The target was a YhcH/YjgK/YiaL family protein from Oribacterium.

Target sequence: MVFQNLKNHDKYDLSNERFQAAFQFLKREDLKQLEDGSYPILGEEVFAMVQSFETDMEKNRRFEAHDLYFDIQNLLEGEERIDVIDRSSCELIENPEGKDICFLEPKSAFSQMLLKAGDYLILSPEEAHRPAVAVQKPMPCRKVVVKVKL

Starting minibinder sequence: RRRRRRLTIAEARAEVAELRARLEEMKRQGASDEEFFAYLDDYGGDPSAYARLRQRYVRMRLRLARLEEAEQ

Predicted starting complex, target first:
């Protein structure tokens, strides 16, 4: 499932070389057997992170956004809620130096995306998101996050 | 390359319990789950000792869940 705002429509060109390389990686026969870690796909323009994590209650999770890359978040195991809101509807809380991440607080209602194994979500720099939220109770998960440079 | 014998459910449960106890001890000494989430959000910077152990704990819980599911 892909969630988009109409103002961000032109940022999702799935036919371009970078997105094609990303989805080629996600179609690997051995995807679920990959070890956790970082995987270069196309120089610094496309890379994947394989992560094992546990979901938590929403009060213990923060909204974040990225400036330089799209996220393709693909859940491999477990169930994960990812909350999504237009970045312009957030207040900036923290911007760690030297990292492509900032933390935000929503000022309005946000969408709740419920991911099951196999589902993916594409997020642009214009969308703040709160990942690793429990659907009902905290549970262990695995996912692949592919970063696609703008 | 030689692999270890197959992990039993009892052995997996024991490892999960041991890792949980080690994590709780580190939390009593000042570590927090925020170290783990900051590592996940930080795009593969060097994780703290707590974040490394937390990730190992999660992987063992996933392995245990798979073993229990296969027995059903």
């Amino acid at each position: 499932m892909v969630f988009q705002n109409l103002k961000n429509h032109d940022k999702y060109d799935l036919s371009n070389e970078r997105f094609q390389a990303a989805f080629q990686f996600l179609k690997r026969e051995d995807l679920k057997q990959l070890e956790d870690g970082s995987y270069p796909i196309l120089g610094e323009e496309v890379f994947a992170m394989v992560q094992s994590f546990e979901t938590d209650m929403e009060k213990n999770r923060r909204f974040e956004a990225h400036d330089l890359y799209f996220d393709i978040q693909n859940l491999l195991e477990g169930e994960e809620r990812i909350d999504v809101i237009d970045r312009s509807s957030c207040e900036l809380i923290e911007n760690p130096e030297g990292k492509d991440i900032c933390f935000l607080e929503p000022k309005s209602a946000f969408s709740q995306m419920l991911l099951k194994a196999g589902d993916y979500l594409i997020l642009s720099p214009e969308e703040a998101h709160r990942p690793a939220v429990a659907v009902q109770k905290p549970m262990p998960c695995r996912k692949v996050v592919v970063k696609v440079k703008l | 390359r030689r692999r270890r014998r197959r992990l039993t459910i009892a052995e997996a449960r024991a490892e999960v319990a041991e890792l949980r106890a080690r994590l709780e001890e580190m939390k009593r000494q000042g570590a927090s789950d925020e170290e783990f989430f900051a590592y996940l959000d930080d795009y593969g910077g060097d994780p703290s000792a707590y974040a490394r152990l937390r990730q190992r704990y999660v992987r063992m819980r996933l392995r245990l869940a798979r073993l229990e599911e296969a027995e059903q």

All structures and changes in binding described here were predicted by computation, not measured.

The first mutant had glutamine in place of Glu34, phenylalanine in place of Tyr43 and proline in place of Arg61. Against the starting design, it lost heavily on predicted affinity. The binder's Tyr43, in a loop, had rested on target Met49, while its Arg61, in helix 3, had formed a salt bridge with target Glu54 and leaned on Pro140. Glu34 had made no lasting contact. No reliable complex emerged, perhaps because proline removed the bridge and disturbed the helix. The starting sequence remained the working design.

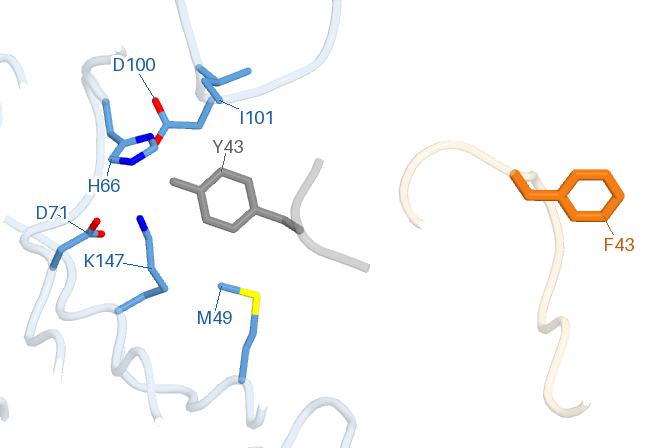
Phenylalanine in place of Tyr43, overlaid on the earlier pose near target Met49 and Lys147, with the old side chain gray, the new one orange and target residues blue. The close-ups each come from a single predicted structure, whose polar contacts are dashed; the discussion ignores those that don't recur across predictions.

The next mutant had glycine in place of Arg66. Versus the working design, it was predicted to bind better. This helix 3 arginine had paired with target Glu77, whereas glycine made no steady contact. Elsewhere, binder Gln55 settled against target Asp36 and Ser52, and binder Arg59 lost its salt bridge to Asp36. These contacts did not readily explain the gain. Gly66 was carried forward.

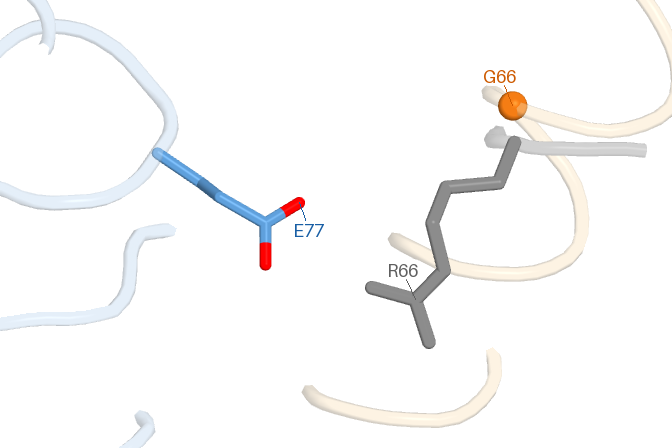
Glycine in place of Arg66, beside target Glu77.

Binding was then evaluated for tryptophan in place of Phe37, glutamate in place of Leu40 and valine in place of Arg61, which together hurt predicted binding. In helix 2, the larger ring at 37 reached target Phe53 and Ala132 as well as target Arg61. Glu40, however, lost leucine's contact with Phe53 and its backbone hydrogen bond to target Gln51, and Val61 kept target Pro140 but could not pair with Glu54. Those losses may have outweighed the added packing.

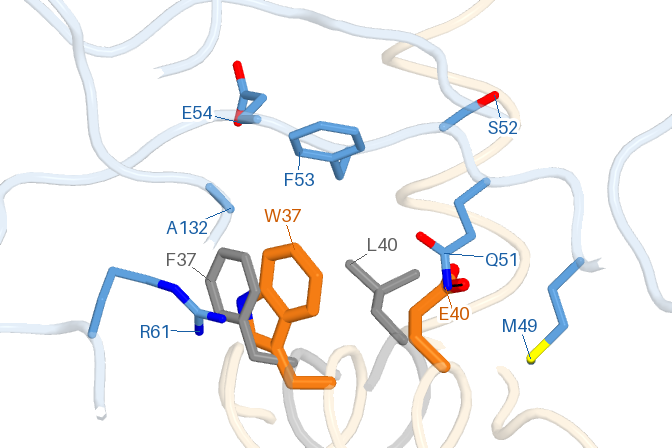
Tryptophan in place of Phe37 and glutamate in place of Leu40, near target Gln51, Phe53 and Arg61.

What glutamate in place of Asp41 and asparagine in place of Arg61 produced was much weaker predicted binding. Binder Asp41, in helix 2, had bridged to target Arg61 while lying close to the like-charged Glu64. The mutant could not be placed with confidence. Glutamate kept the negative charge on a longer arm, and the short, neutral asparagine could not reproduce the salt bridge to target Glu54, so either change might have contributed.

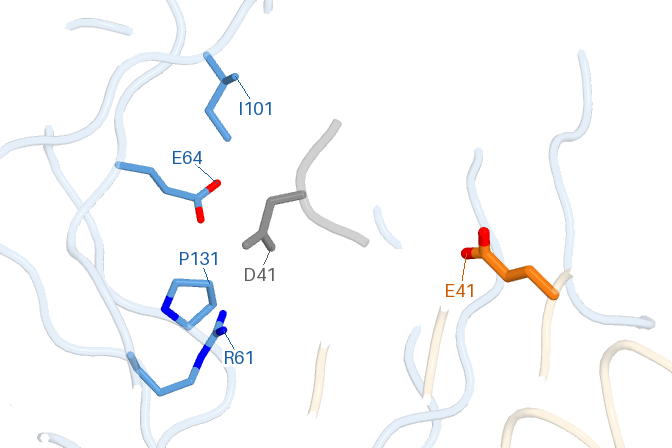
Glutamate in place of Asp41, overlaid on the earlier pose near target Arg61 and Glu64.

Another mutant combined tyrosine in place of Asp41, valine in place of Tyr43 and asparagine in place of Gln55. Against the working design, it fell far behind on computed affinity. In that design, Tyr43 lay against target Phe47 and Lys147, and Gln55 hydrogen-bonded to the backbone of target Ser52. Shortening both side chains while adding bulk at 41 could have spoiled the fit, but there was no dependable pose to show how.

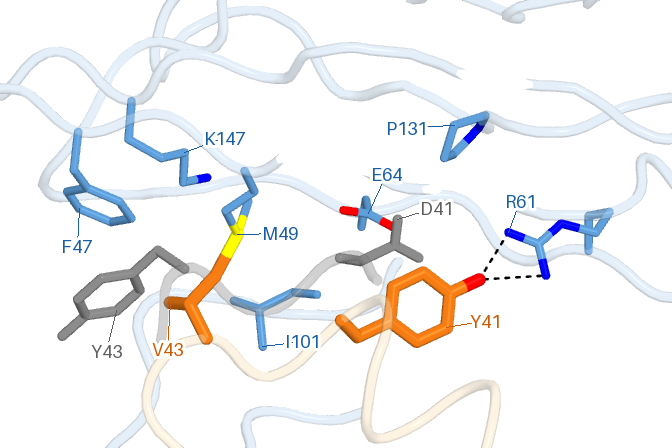
Tyrosine in place of Asp41 and valine in place of Tyr43, near target Phe47, Glu64 and Lys147.

Versus the working design, a mutant with methionine in place of Asp42 and asparagine in place of Val58 was predicted to bind worse. The loop residue Asp42 had formed a salt bridge with target Lys99, whereas methionine only grazed Met49. In helix 3, Asn58 kept valine's contacts with target Ser52 and Phe53 but lost Pro140. A polar amide was probably a poor match for that largely nonpolar patch, although the lost bridge could also have mattered.

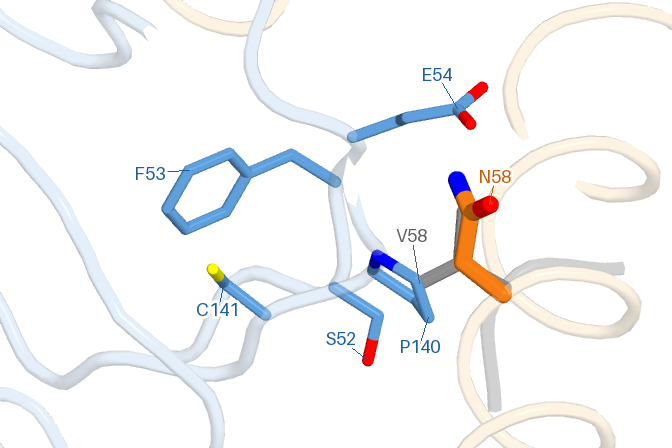
Asparagine in place of Val58, near target Ser52, Phe53 and Pro140.

Binding was modelled for tryptophan in place of Asp41, glutamate in place of Asp42 and glutamine in place of Leu62, which together hurt it badly. Leu62, in helix 3, had nestled among target Glu77, Pro140, Cys141 and Arg142. Making it polar may have been costly, as may putting a large ring at 41, but without a credible bound arrangement the cause stayed open.

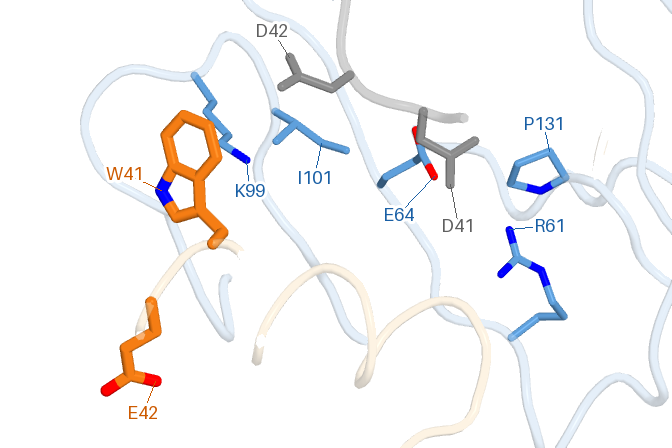
Tryptophan in place of Asp41 and glutamate in place of Asp42, overlaid on the earlier pose near target Arg61, Glu64 and Lys99.

What asparagine in place of Asp33, alanine in place of Asp41 and proline in place of Tyr43 produced was tighter predicted binding. Asn33, in helix 2, brushed target Asp56, where aspartate had made no steady contact. Ala41 gave up the bridge to target Arg61 but no longer held a negative charge beside Glu64. Pro43 rested on target Met49 instead of Phe47 and Lys147. Removing two acids near acidic target residues plausibly helped, even though binder Asp42 also lost its bridge to Lys99. All three changes entered the working design.

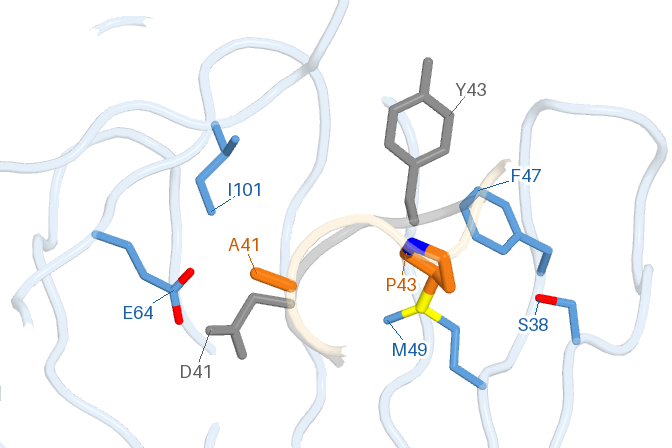
Proline in place of Tyr43 and alanine in place of Asp41, near target Met49 and Glu64, with the old binder overlaid on the new pose.

Next came aspartate in place of Glu34, arginine in place of Phe36 and aspartate in place of Gln55. Against the working design, this mutant lost by a wide margin on predicted affinity. In helix 2, Glu34 had by now paired with target Arg62, and Phe36 lay on target Phe53. Binder Gln55 touched target Asp36 and Ser52. No trustworthy pose was found. A shorter reach at 34, a lost aromatic contact and a new acid near Asp36 were all possible causes.

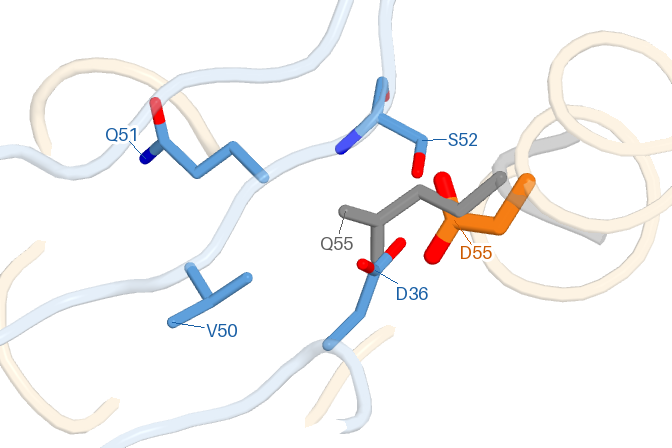
Aspartate in place of Gln55, near target Asp36 and Ser52.

Versus the working design, the mutant with phenylalanine in place of Arg61 was expected to bind far worse. It had no convincing position on the target, and this time a single change was responsible. The binder's arginine had supplied both a charge for target Glu54 and a long stem to lay against Pro140. A ring could offer packing but no charge, which suggested that the salt bridge was important.

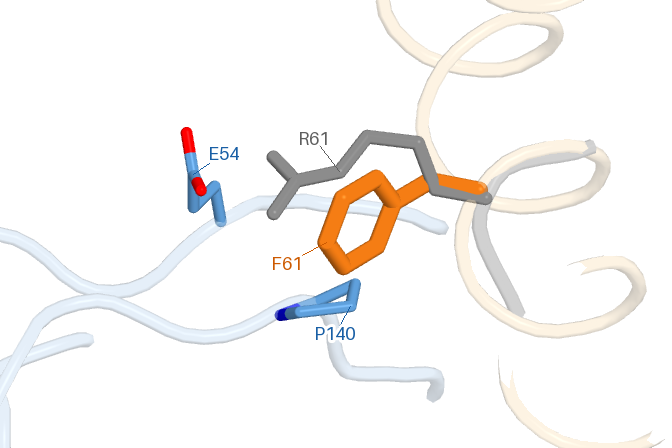
Phenylalanine in place of binder Arg61, overlaid on the earlier pose near target Glu54 and Pro140.

Binding was evaluated for arginine in place of Gln55 and arginine in place of Gly66, which together helped in the prediction. Arg55 gave up glutamine's contacts with target Asp36 and Ser52, while the restored Arg66 paired with target Glu77 despite the nearby positive Arg142. Binder Arg54 and Tyr57 both engaged target Glu54, although some packing was lost at binder positions 40, 42 and 58. Since removing Arg66 had helped earlier, its value may have depended on context, or Arg55 may have acted indirectly. Both changes were kept.

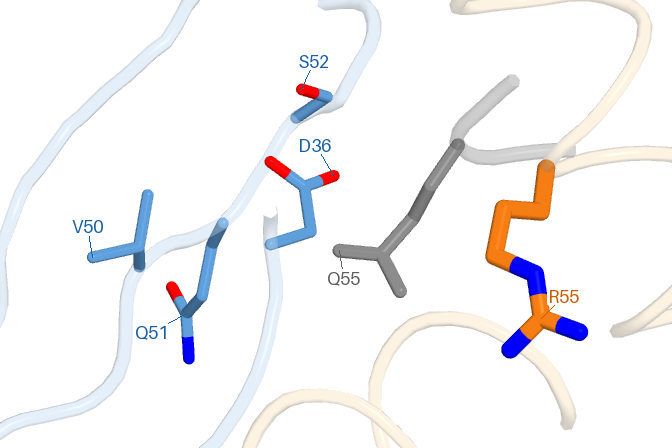
Arginine in place of Gln55, near target Asp36 and Ser52.

What asparagine in place of Phe37 and isoleucine in place of Leu40 yielded was far weaker computed binding. Phe37 had lain against target Arg61 and Ala132, and asparagine offered only a hydrogen bond to that arginine. Ile40 kept the backbone bond to target Gln51 and touched Phe53. The binder shifted, bringing its Tyr39 to Gln51 but breaking polar links to target Asp56, Arg62 and Glu54. Loss of the ring may have unseated helix 2, though this mutant alone could not separate the changes.

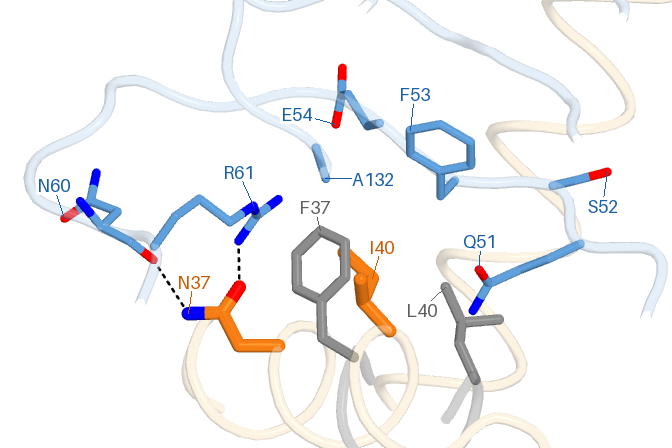
Isoleucine in place of Leu40 and asparagine in place of Phe37, near target Gln51, Phe53 and Arg61.

The following mutant had glutamine in place of Arg22 and isoleucine in place of Leu40. Against the working design, it won on predicted affinity. Position 22, in helix 1, made no lasting contact with either side chain, and Ile40 met target Gln51 as leucine had, through packing and a backbone hydrogen bond. The contacts thus left the gain unexplained, but the result pointed to Asn37 as the likelier trouble in the preceding mutant. Gln22 and Ile40 joined the working design.

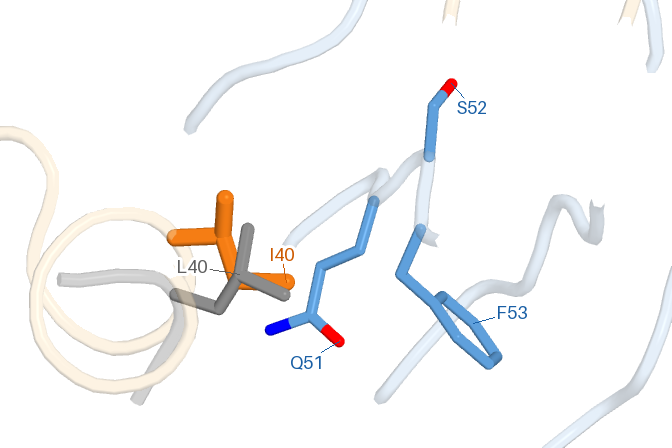
Isoleucine in place of Leu40, near target Gln51, Ser52 and Phe53.

Versus the working design, a mutant with arginine in place of Glu34 and serine in place of Phe37 bound far worse in the model. Glu34 had bridged to target Arg61 and Arg62, and reversing its charge removed those links. Serine hydrogen-bonded to target Arg61 but did not replace the ring's packing on that residue, Phe53 and Ala132. The binder shifted again, consistent with a need for a large ring at 37, an acid at 34, or both.

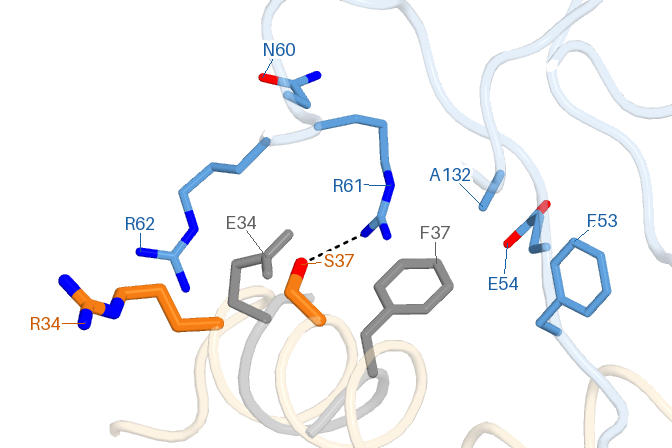
Serine in place of Phe37 and arginine in place of Glu34, near target Phe53, Arg61 and Arg62.

Binding was computed for tyrosine in place of Ile40 and aspartate in place of Ala41, which together hurt it greatly. Tyr40 touched target Gln51 and Phe53 and hydrogen-bonded to Gln51 and Lys143, but the backbone bond was gone. Where alanine had only skimmed target Met49 and Gln51, Asp41 met Ile101 and returned a negative charge to the vicinity of Glu64, without its former salt bridge. Repulsion or crowding may have outweighed the new contacts.

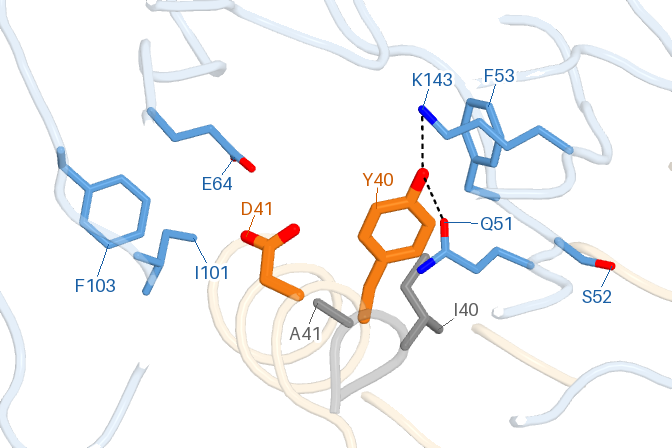
Tyrosine in place of Ile40 and aspartate in place of Ala41, near target Gln51, Glu64 and Lys143.

What aspartate in place of Asn33 and leucine in place of Ile40 produced was much weaker predicted binding. Both changes restored starting residues. Asn33 had hydrogen-bonded to target Asp56, and aspartate turned that pairing into a meeting of like charges. Leu40 kept the contacts with target Gln51, though binder Phe37 slipped off Phe53. Repulsion at 33 was a reasonable explanation, but the leucine could have shared in the loss.

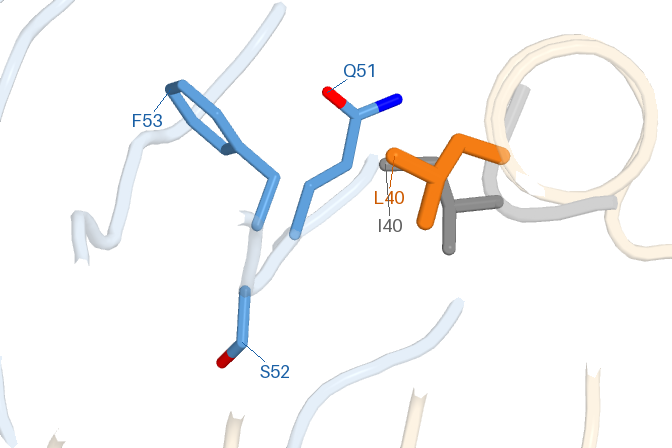
Leucine in place of Ile40, near target Gln51, Ser52 and Phe53.

Against the working design, the mutant with threonine in place of Ile40 lost heavily on modelled affinity. The backbone hydrogen bond to target Gln51 survived, but the packing against that residue did not. Threonine branches as isoleucine does, yet is smaller and polar, so this single change suggested that position 40 needed nonpolar bulk as well as its backbone bond.

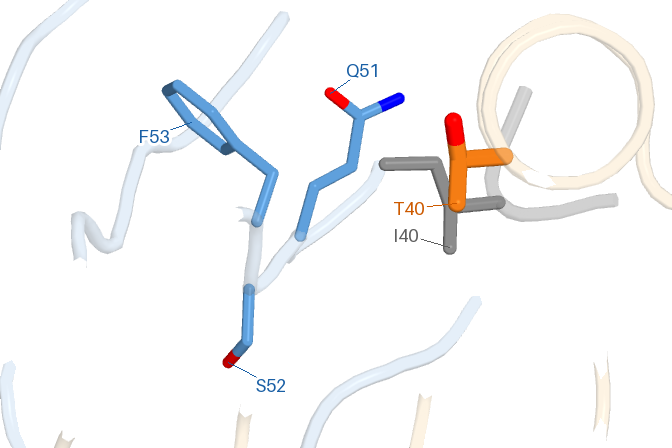
Threonine in place of Ile40, near target Gln51, Ser52 and Phe53.

A further mutant had histidine in place of Asn33, glutamine in place of Phe36 and asparagine in place of Ala41. Versus the working design, it was predicted to bind far worse. The changes altered the hydrogen-bond partner of target Asp56, removed the ring that lay on target Phe53 and enlarged a side chain that had made only glancing contact. The modelled complex was too uncertain to show which mattered most.

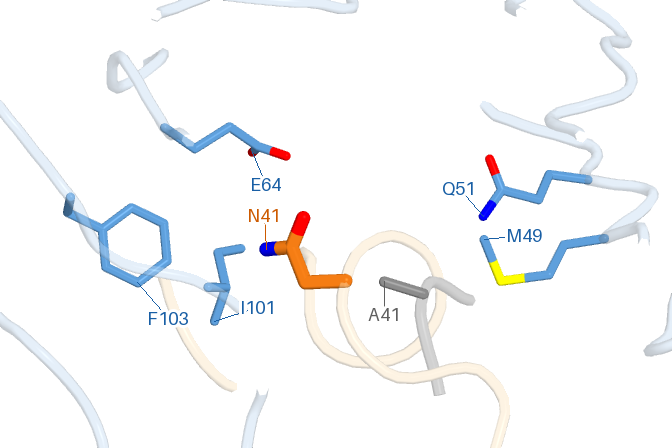
Asparagine in place of Ala41, near target Met49, Gln51 and Glu64.

Binding was evaluated for threonine in place of Ser32, tyrosine in place of Ile40 and aspartate in place of Ala41, which together sharply reduced predicted affinity. Loop position 32 made no steady contact before or after. Tyr40 kept the backbone bond to target Gln51 this time, but Asp41 again sat near target Glu64. Binder Phe37 parted from target Phe53, and binder Tyr57 from Glu54. The tyrosine and aspartate pair therefore seemed unfavorable even with the backbone bond intact.

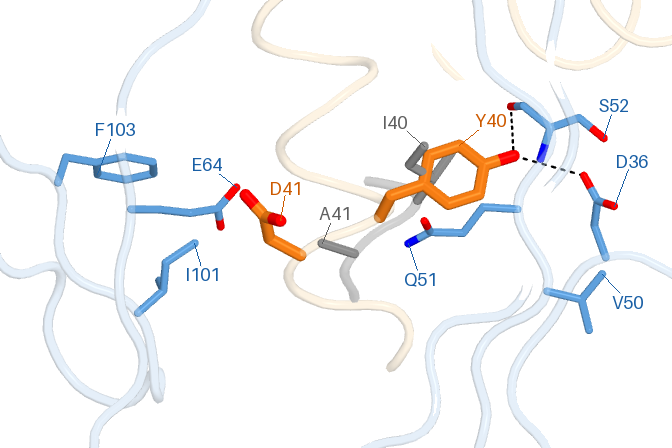
Tyrosine in place of Ile40 and aspartate in place of Ala41, near target Gln51, Glu64 and Ile101.

The best design overall was the working design containing Gln22, Asn33, Ile40, Ala41, Pro43 and Arg55, with Arg66 restored. It was predicted to bind far better than the starting design, and its interface was modelled with confidence.

Final sequence: RRRRRRLTIAEARAEVAELRAQLEEMKRQGASNEEFFAYIADPGGDPSAYARLRRRYVRMRLRLARLEEAEQ

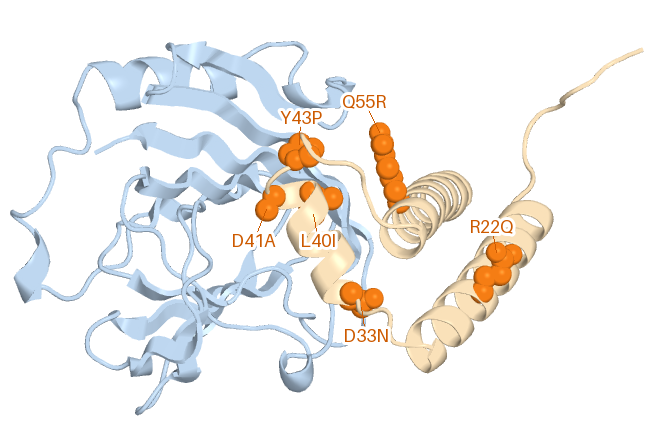
The whole final complex, with the target pale blue, the binder pale orange and side chains that differ from the start as orange spheres.

The predictions favored a binder that gripped the target strand from Gln51 to Glu54 with two helices. On helix 2, they favored aromatic rings at 36 and 37 against target Phe53, with the latter also reaching target Arg61 and Ala132. Position 40 suited a branched nonpolar residue such as isoleucine, which packed against target Gln51 and held a backbone hydrogen bond to it. Around this core, the best design had a neutral amide at 33 for target Asp56, an acid at 34 for target Arg61 and Arg62, and a small, uncharged residue at 41.

On helix 3, the predictions favored arginine at 61, joined by Arg54 and Tyr57 around target Glu54. Nonpolar side chains suited position 58, against target Ser52 and Phe53, and position 62, against target Pro140 to Arg142. Binder Arg66 paired with target Glu77, although the evidence for its value was mixed.

The predictions disfavored replacing binder Arg61 or putting a small polar residue at 40, the two losses traced to single changes. Less certainly, because the changes came in groups, they also disfavored acids at 33 and 41, bulky residues at 41, tyrosine at 40, and polar replacements for the nonpolar side chains at 36, 37, 58 and 62.